Target, from human spectrin beta chain, non-erythrocytic 5 (SPTBN5): TPTMEGSLEFKQHLLPGGRQPSSSSWDSCRGNLQGSSLSLFLDERMAAEKVASIALLDLTGARCERLRGRHGRKHTFSLRLTSGAEILFAAPSEEQAESWWRALGSTAA

Starting nanobody: EVQVVESGGGLVQPGGSLRLSCAASGFSLSTSGMSVGWYRQAPGNQHERVATIIRGGFTNYPDSVKGRFTISRDNAKNTGYLQMNSLKSEDTAVYYCATQGDTLIIAIWDYWGQGTQVTVSS

Computed backbone of the complex, before any changes:
Amino acid sequence: TPTMEGSLEFKQHLLPGGRQPSSSSWDSCRGNLQGSSLSLFLDERMAAEKVASIALLDLTGARCERLRGRHGRKHTFSLRLTSGAEILFAAPSEEQAESWWRALGSTAA
Amino acid sequence: EVQVVESGGGLVQPGGSLRLSCAASGFSLSTSGMSVGWYRQAPGNQHERVATIIRGGFTNYPDSVKGRFTISRDNAKNTGYLQMNSLKSEDTAVYYCATQGDTLIIAIWDYWGQGTQVTVSS
């Protein structure tokens, strides 16, 4: 199972059950993929120490797709969890988006 | 049924203070305590995170509000708070509270309130 980390922007597109959130916008984080879990941190120190993540997402059964620059960002992909929640991500470059997409897709399988 | 309800918004003059509350019910708390995020959206602007308090009591603020806003929580009441001091006209927005349920593997924020209006005007 791949290990990967890097800067990401994220946007909560759908809540569990496929419900729309009351408000949604892009926010910044540090992503850390370990095993089948993706941790998101809002603080560089927390990311480095791997404490107090804002989210710990289980990728088992999840679906990851490239979005080709939708939703106001260029290098985007989506992650649909078995809960019905969907998070959009944007990477700083196309290369990083491809790397995330490959790593997340192989883990979610 | 899970409910998240914001309160405490209103009209205030520049330099003033407001305290917002976020009351949550209908779900179990983590042993590390309630996680709360406050977000705001002004007309014509993007949604902006203004404060988070997560498990273990760790807090985060963007530079735009750091030193002026303080997030806190009362785990016994399942309620989060945002103390907003030294308010500026730029702080005018609808403020939304977001919370996490007992598990973090479902979503980033599991539940959101309806929003409460804060207006900072002379």
């Amino acid at each position: 199972t791949p290990t990967m980390e890097g800067s990401l922007e994220f946007k909560q597109h759908l809540l569990p059950g496929g419900r729309q959130p009351s408000s949604s916008s892009w926010d910044s984080c540090r992503g850390n993929l370990q095993g089948s879990s993706l941790s998101l941190f809002l603080d560089e120190r927390m990311a480095a120490e791997k404490v107090a993540s804002i989210a710990l997402l289980d990728l088992t059964g999840a679906r990851c797709e490239r979005l080709r620059g939708r939703h106001g960002r260029k290098h985007t992909f989506s992650l649909r969890l078995t809960s019905g929640a969907e998070i959009l991500f944007a990477a700083p470059s196309e290369e990083q988006a491809e790397s995330w997409w490959r790593a997340l897709g192989s883990t979610a399988a | 049924e899970v409910q998240v309800v914001e309160s405490g918004g209103g009209l205030v003059q520049p330099g003033g203070s407001l305290r917002l509350s976020c009351a949550a019910s209908g779900f179990s708390l983590s042993t590390s305590g309630m996680s709360v995020g406050w977000y705001r959206q002004a007309p014509g602007n993007q949604h902006e995170r203004v404060a988070t308090i997560i498990r273990g009591g760790f807090t985060n603020y963007p530079d735009s509000v750091k030193g002026r806003f303080t997030i806190s929580r009362d785990n016994a009441k399942n309620t989060g708070y945002l103390q907003m001091n030294s308010l500026k006209s730029e702080d005018t927005a609808v403020y939304y509270c977001a919370t996490q349920g007992d598990t973090l593997i479902i979503a980033i924020w599991d539940y959101w309130g309806q929003g409460t209006q804060v207006t900072v005007s002379s």

The site centred on a target strand running from Ile54 to Asp58, which the binder's CDR3 loop lay along. CDR2 met a nonpolar patch around target Leu42, Met46 and Ala52, while the framework contacted the target's Ser22–Ser25 loop and Asp27. Numbering is sequential along each chain, and residues are the binder's unless marked as the target's. All structures and outcomes were computed, and none was measured in a laboratory.

Ile54→Tyr + Phe58→Leu changed two CDR2 residues that both touched target Ala52, the former also reaching target Ile54 and the latter target Met46. The variant ranked about level with the start, which remained the current lead. Both new side chains met target Leu42 and each gave up an old contact, suggesting an even exchange of nonpolar packing.

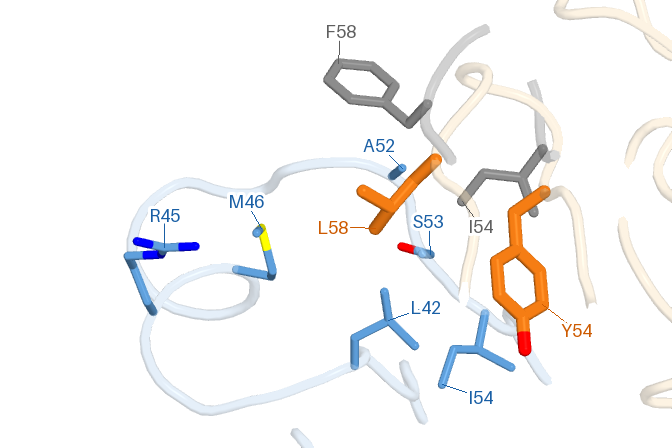
Ile54→Tyr + Phe58→Leu, with old side chains gray, new ones orange and target residues, including Leu42, Ala52 and Ile54, blue. Dashes in these pictures mark polar contacts in a single prediction; only those that persist from model to model count as bonds in the text.

Asp110→Lys reversed the charge of a CDR3 residue that grazed target Leu15, Pro16 and Arg19. It ranked far worse, and the binder could not be placed reliably. Repulsion from target Arg19 was a plausible cause.

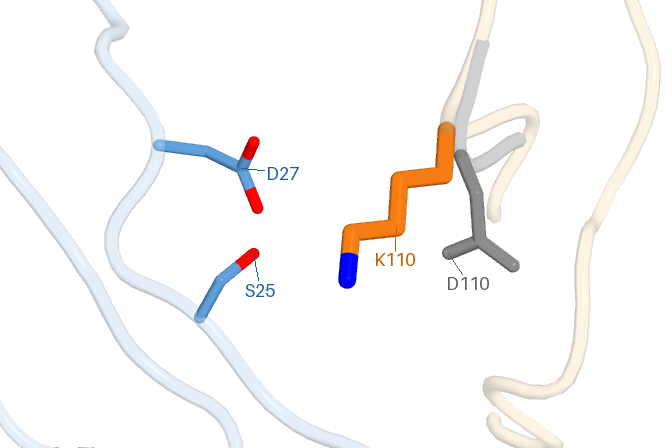
Asp110→Lys with target Ser25 and Asp27, the old binder overlaid on the new pose.

Phe58→Tyr + Ile106→Phe altered one residue resting on target Met46 and Ala52 and another against target Pro16 and Ser83. This pair ranked far better and became the current lead. Tyr58 kept the same partners, while Phe106 left target Pro16 but retained its packing and backbone hydrogen bond with target Ser83. The backbone pairing of Ile105 shifted from target Leu56 to Asp58. CDR3 may have settled more favorably along the strand, although neither mutation could be credited alone.

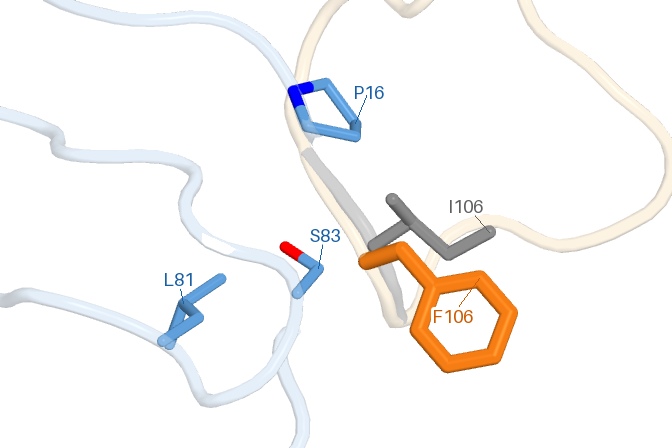
Ile106→Phe with target Pro16, Leu81 and Ser83.

Tyr58→Lys + Gln100→Met replaced the ring on target Met46 and Ala52, along with an amide hydrogen-bonded to the backbone of target Ile54. The result ranked far worse than the current lead and had no dependable pose. Lysine probably suited the nonpolar patch poorly, and methionine could not donate the hydrogen bond.

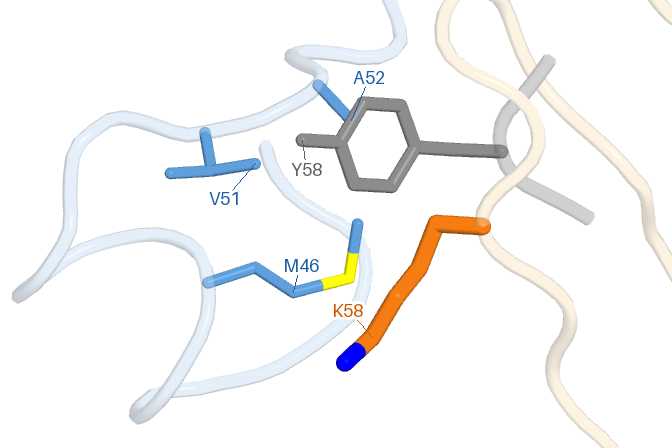
Tyr58→Lys with target Met46, Val51 and Ala52.

Tyr58→Phe + Gln100→Val changed the same two contacts, removing the ring's hydroxyl and the hydrogen-bonding amide. It too ranked far worse, with its placement uncertain. Since Phe58 had supported a defined interface at the start, valine's inability to form the bond was the likelier cause, though it was not isolated.

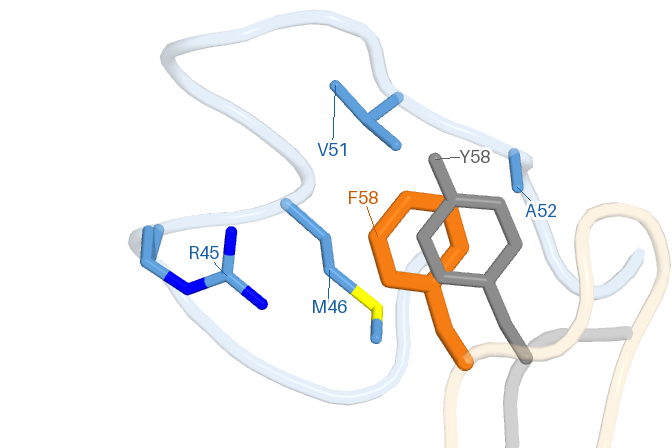
Tyr58→Phe with target Arg45, Met46, Val51 and Ala52.

Gln100→Arg + Leu104→Met exchanged that amide and a leucine that touched target Ala55 and paired with the backbone of target Leu56. The variant ranked better and was carried forward. Arg100 preserved the bond to target Ile54, and Met104 kept the leucine's contacts while adding packing against target Leu56. These long, flexible side chains may have fitted the strand better, despite some packing lost elsewhere.

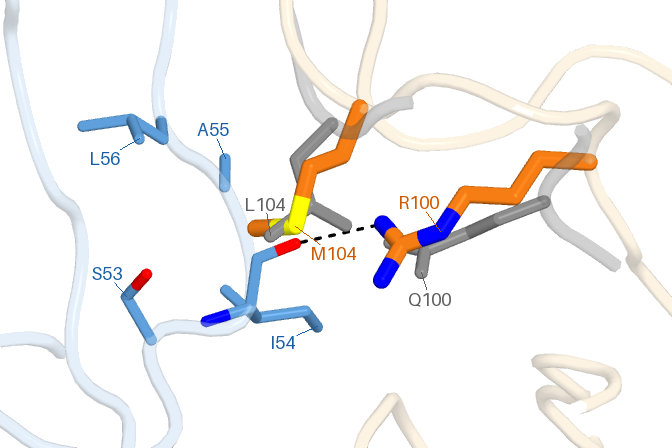
Gln100→Arg + Leu104→Met with target Ser53, Ile54, Ala55 and Leu56.

Thr52→Phe + Trp109→Val enlarged a residue in marginal contact with target Leu42 and Ile54, and shrank one whose backbone bonded to target Gln12. Together they ranked far worse, leaving no trustworthy pose. Crowding at position 52 or lost support for CDR3 could have been responsible.

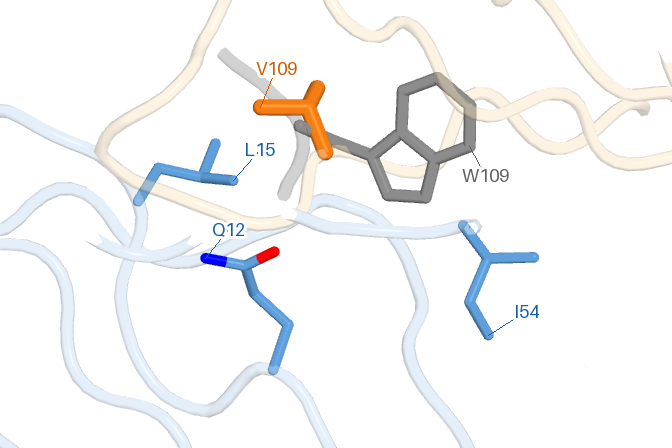
Trp109→Val with target Gln12, Leu15 and Ile54.

Tyr58→His put a smaller, more polar ring where tyrosine had met target Met46 and Ala52. On its own, this mutation ranked far worse. No reliable complex emerged, but histidine was probably a poor match for the hydrophobic patch, so an aromatic ring alone appeared insufficient.

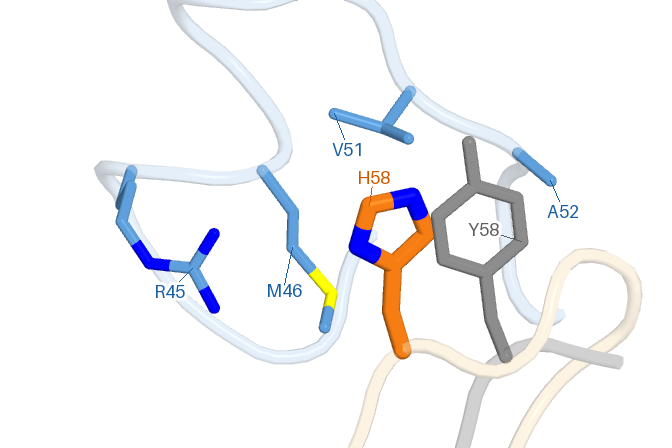
Tyr58→His with target Arg45, Met46, Val51 and Ala52.

Ile54→Leu + Asp110→Trp changed a contact with target Ala52 and a residue whose backbone now bonded to target Arg19. The combination ranked far worse and could not be positioned with confidence. As with Lys110, removing a negative charge near target Arg19 may have been costly, although tryptophan's bulk or the leucine could also have contributed.

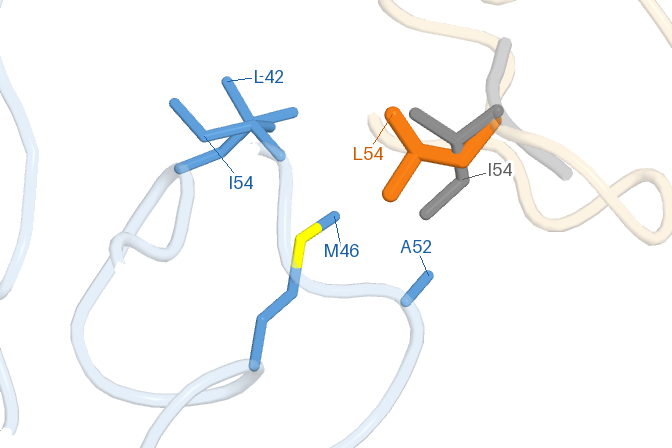
Ile54→Leu with target Leu42, Met46, Ala52 and Ile54, the old binder overlaid on the new pose.

Ile54→Thr + Met104→Trp replaced the side chain on target Ala52 and the one lying over target Ala55 and Leu56. This variant ranked far worse, and its contacts were unresolved. Tryptophan may have been too bulky beside the strand, or threonine too polar for the patch.

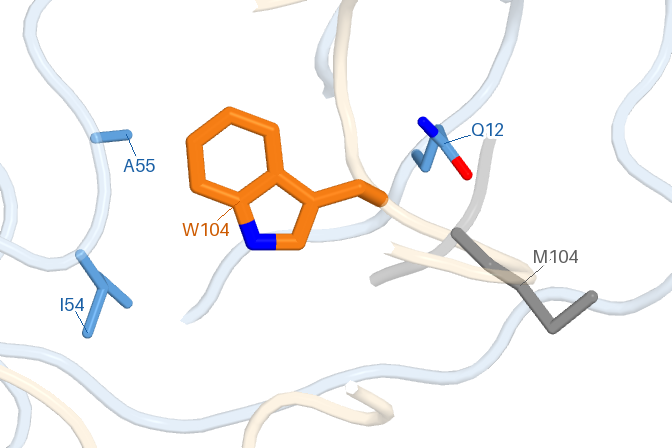
Met104→Trp with target Gln12, Ile54 and Ala55, the old binder overlaid on the new pose.

Ile54→Val + Ile105→Tyr trimmed the residue on target Ala52 and enlarged one that touched target Asp58 and paired with its backbone. Ranking better, it became the current lead. Val54 reached both target Ala52 and Ile54, while Tyr105 kept the backbone pairing and lay against target Leu56. The added nonpolar contact may have outweighed losses that included the backbone bond from Met104 to target Leu56.

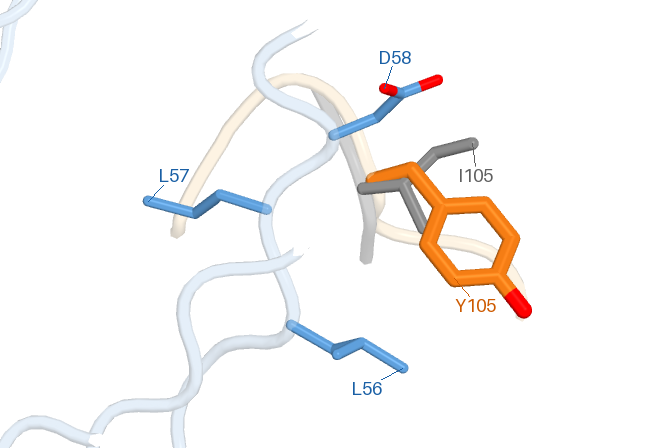
Ile105→Tyr with target Leu56, Leu57 and Asp58.

Val54→Ile + Tyr58→Gln restored isoleucine beside target Ala52 and Ile54, and replaced the ring that now rested on target Val51 and Ala52. It ranked far worse, with no credible pose. Earlier leads had carried Ile54, which pointed to the polar glutamine as the main liability.

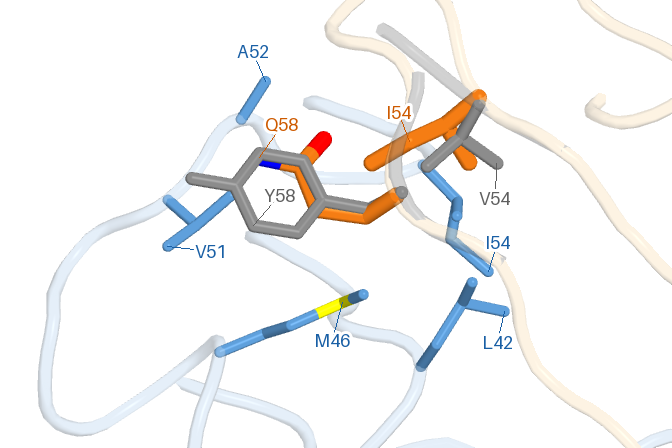
Val54→Ile + Tyr58→Gln with target Val51, Ala52 and Ile54, the old binder overlaid on the new pose.

Trp109→Ser + Tyr111→Glu substituted two CDR3 aromatics, the first contacting target Gln12 and Ile54 and the second target Arg19. The pair ranked far worse, and the binder's position was uncertain. Any attraction between glutamate and target Arg19 apparently did not compensate for losing the two rings.

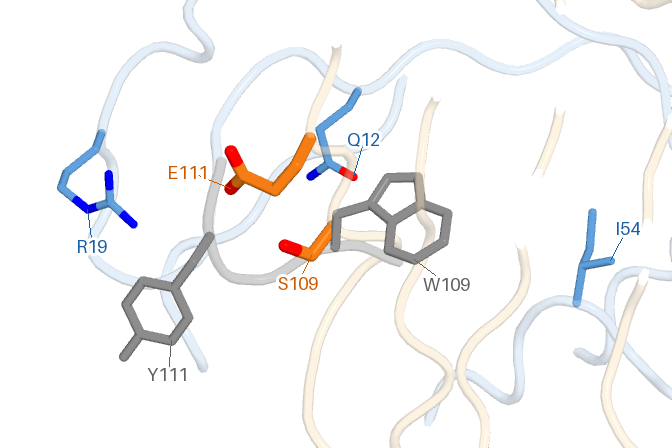
Trp109→Ser + Tyr111→Glu with target Gln12, Arg19 and Ile54.

Tyr58→Arg + Phe106→Tyr changed the ring on target Val51 and Ala52 and the ring on target Asp58 and Ser83. Against the current lead it ranked far worse. Tyr106 kept the phenylalanine's contacts, whereas Arg58 lay on target Met46 and Ala52, close to target Arg45, and Val54 lost its packing. Repulsion between the arginines was the likelier explanation.

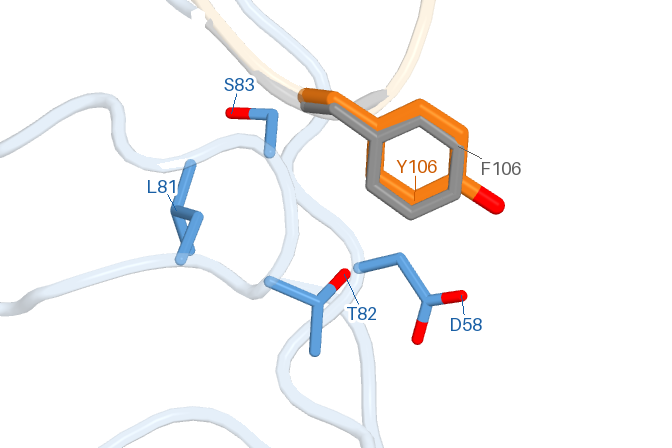
Phe106→Tyr with target Asp58, Leu81, Thr82 and Ser83.

The best design carried Ile54→Val + Phe58→Tyr + Gln100→Arg + Leu104→Met + Ile105→Tyr + Ile106→Phe. It ranked far better than the start, and its interface was predicted with confidence.

Final nanobody: EVQVVESGGGLVQPGGSLRLSCAASGFSLSTSGMSVGWYRQAPGNQHERVATIVRGGYTNYPDSVKGRFTISRDNAKNTGYLQMNSLKSEDTAVYYCATRGDTMYFAIWDYWGQGTQVTVSS

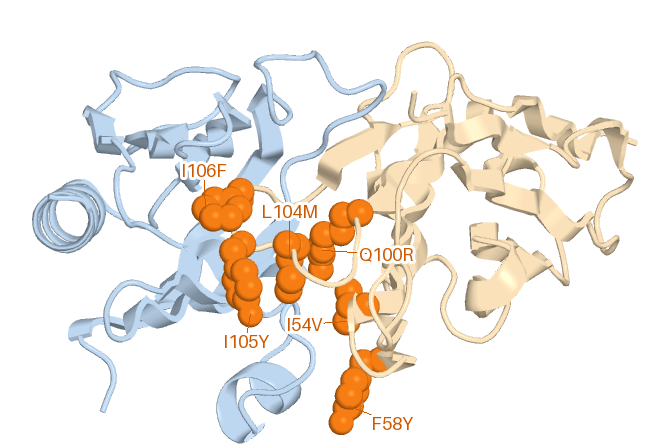
The final complex, with the target pale blue, the binder pale orange and side chains that differ from the start as orange spheres.

Overall, the predictions favored a CDR3 that followed the target's Ile54–Asp58 strand, with a hydrogen-bond donor such as arginine at position 100, a flexible nonpolar residue at 104 and aromatics at 105 and 106. In CDR2 they favored compact, hydrophobic Val54 and the ring of Tyr58 around target Ala52. These preferences came mostly from paired mutations. Every lead retained Trp109, Asp110 and Tyr111 near target Gln12 and Arg19. Ile108 on target Phe10 and Ile87, Trp112 on target Leu15 and Pro21, and the salt bridge from Arg49 to target Asp27 also carried the modelled interface, but were never varied.

The clearest substitutions to avoid were histidine at 58 and lysine at 110. Paired mutations also argued against lysine, arginine or glutamine at 58, nonpolar residues at 100, large rings at 52, 104 or 110, and small side chains at 109.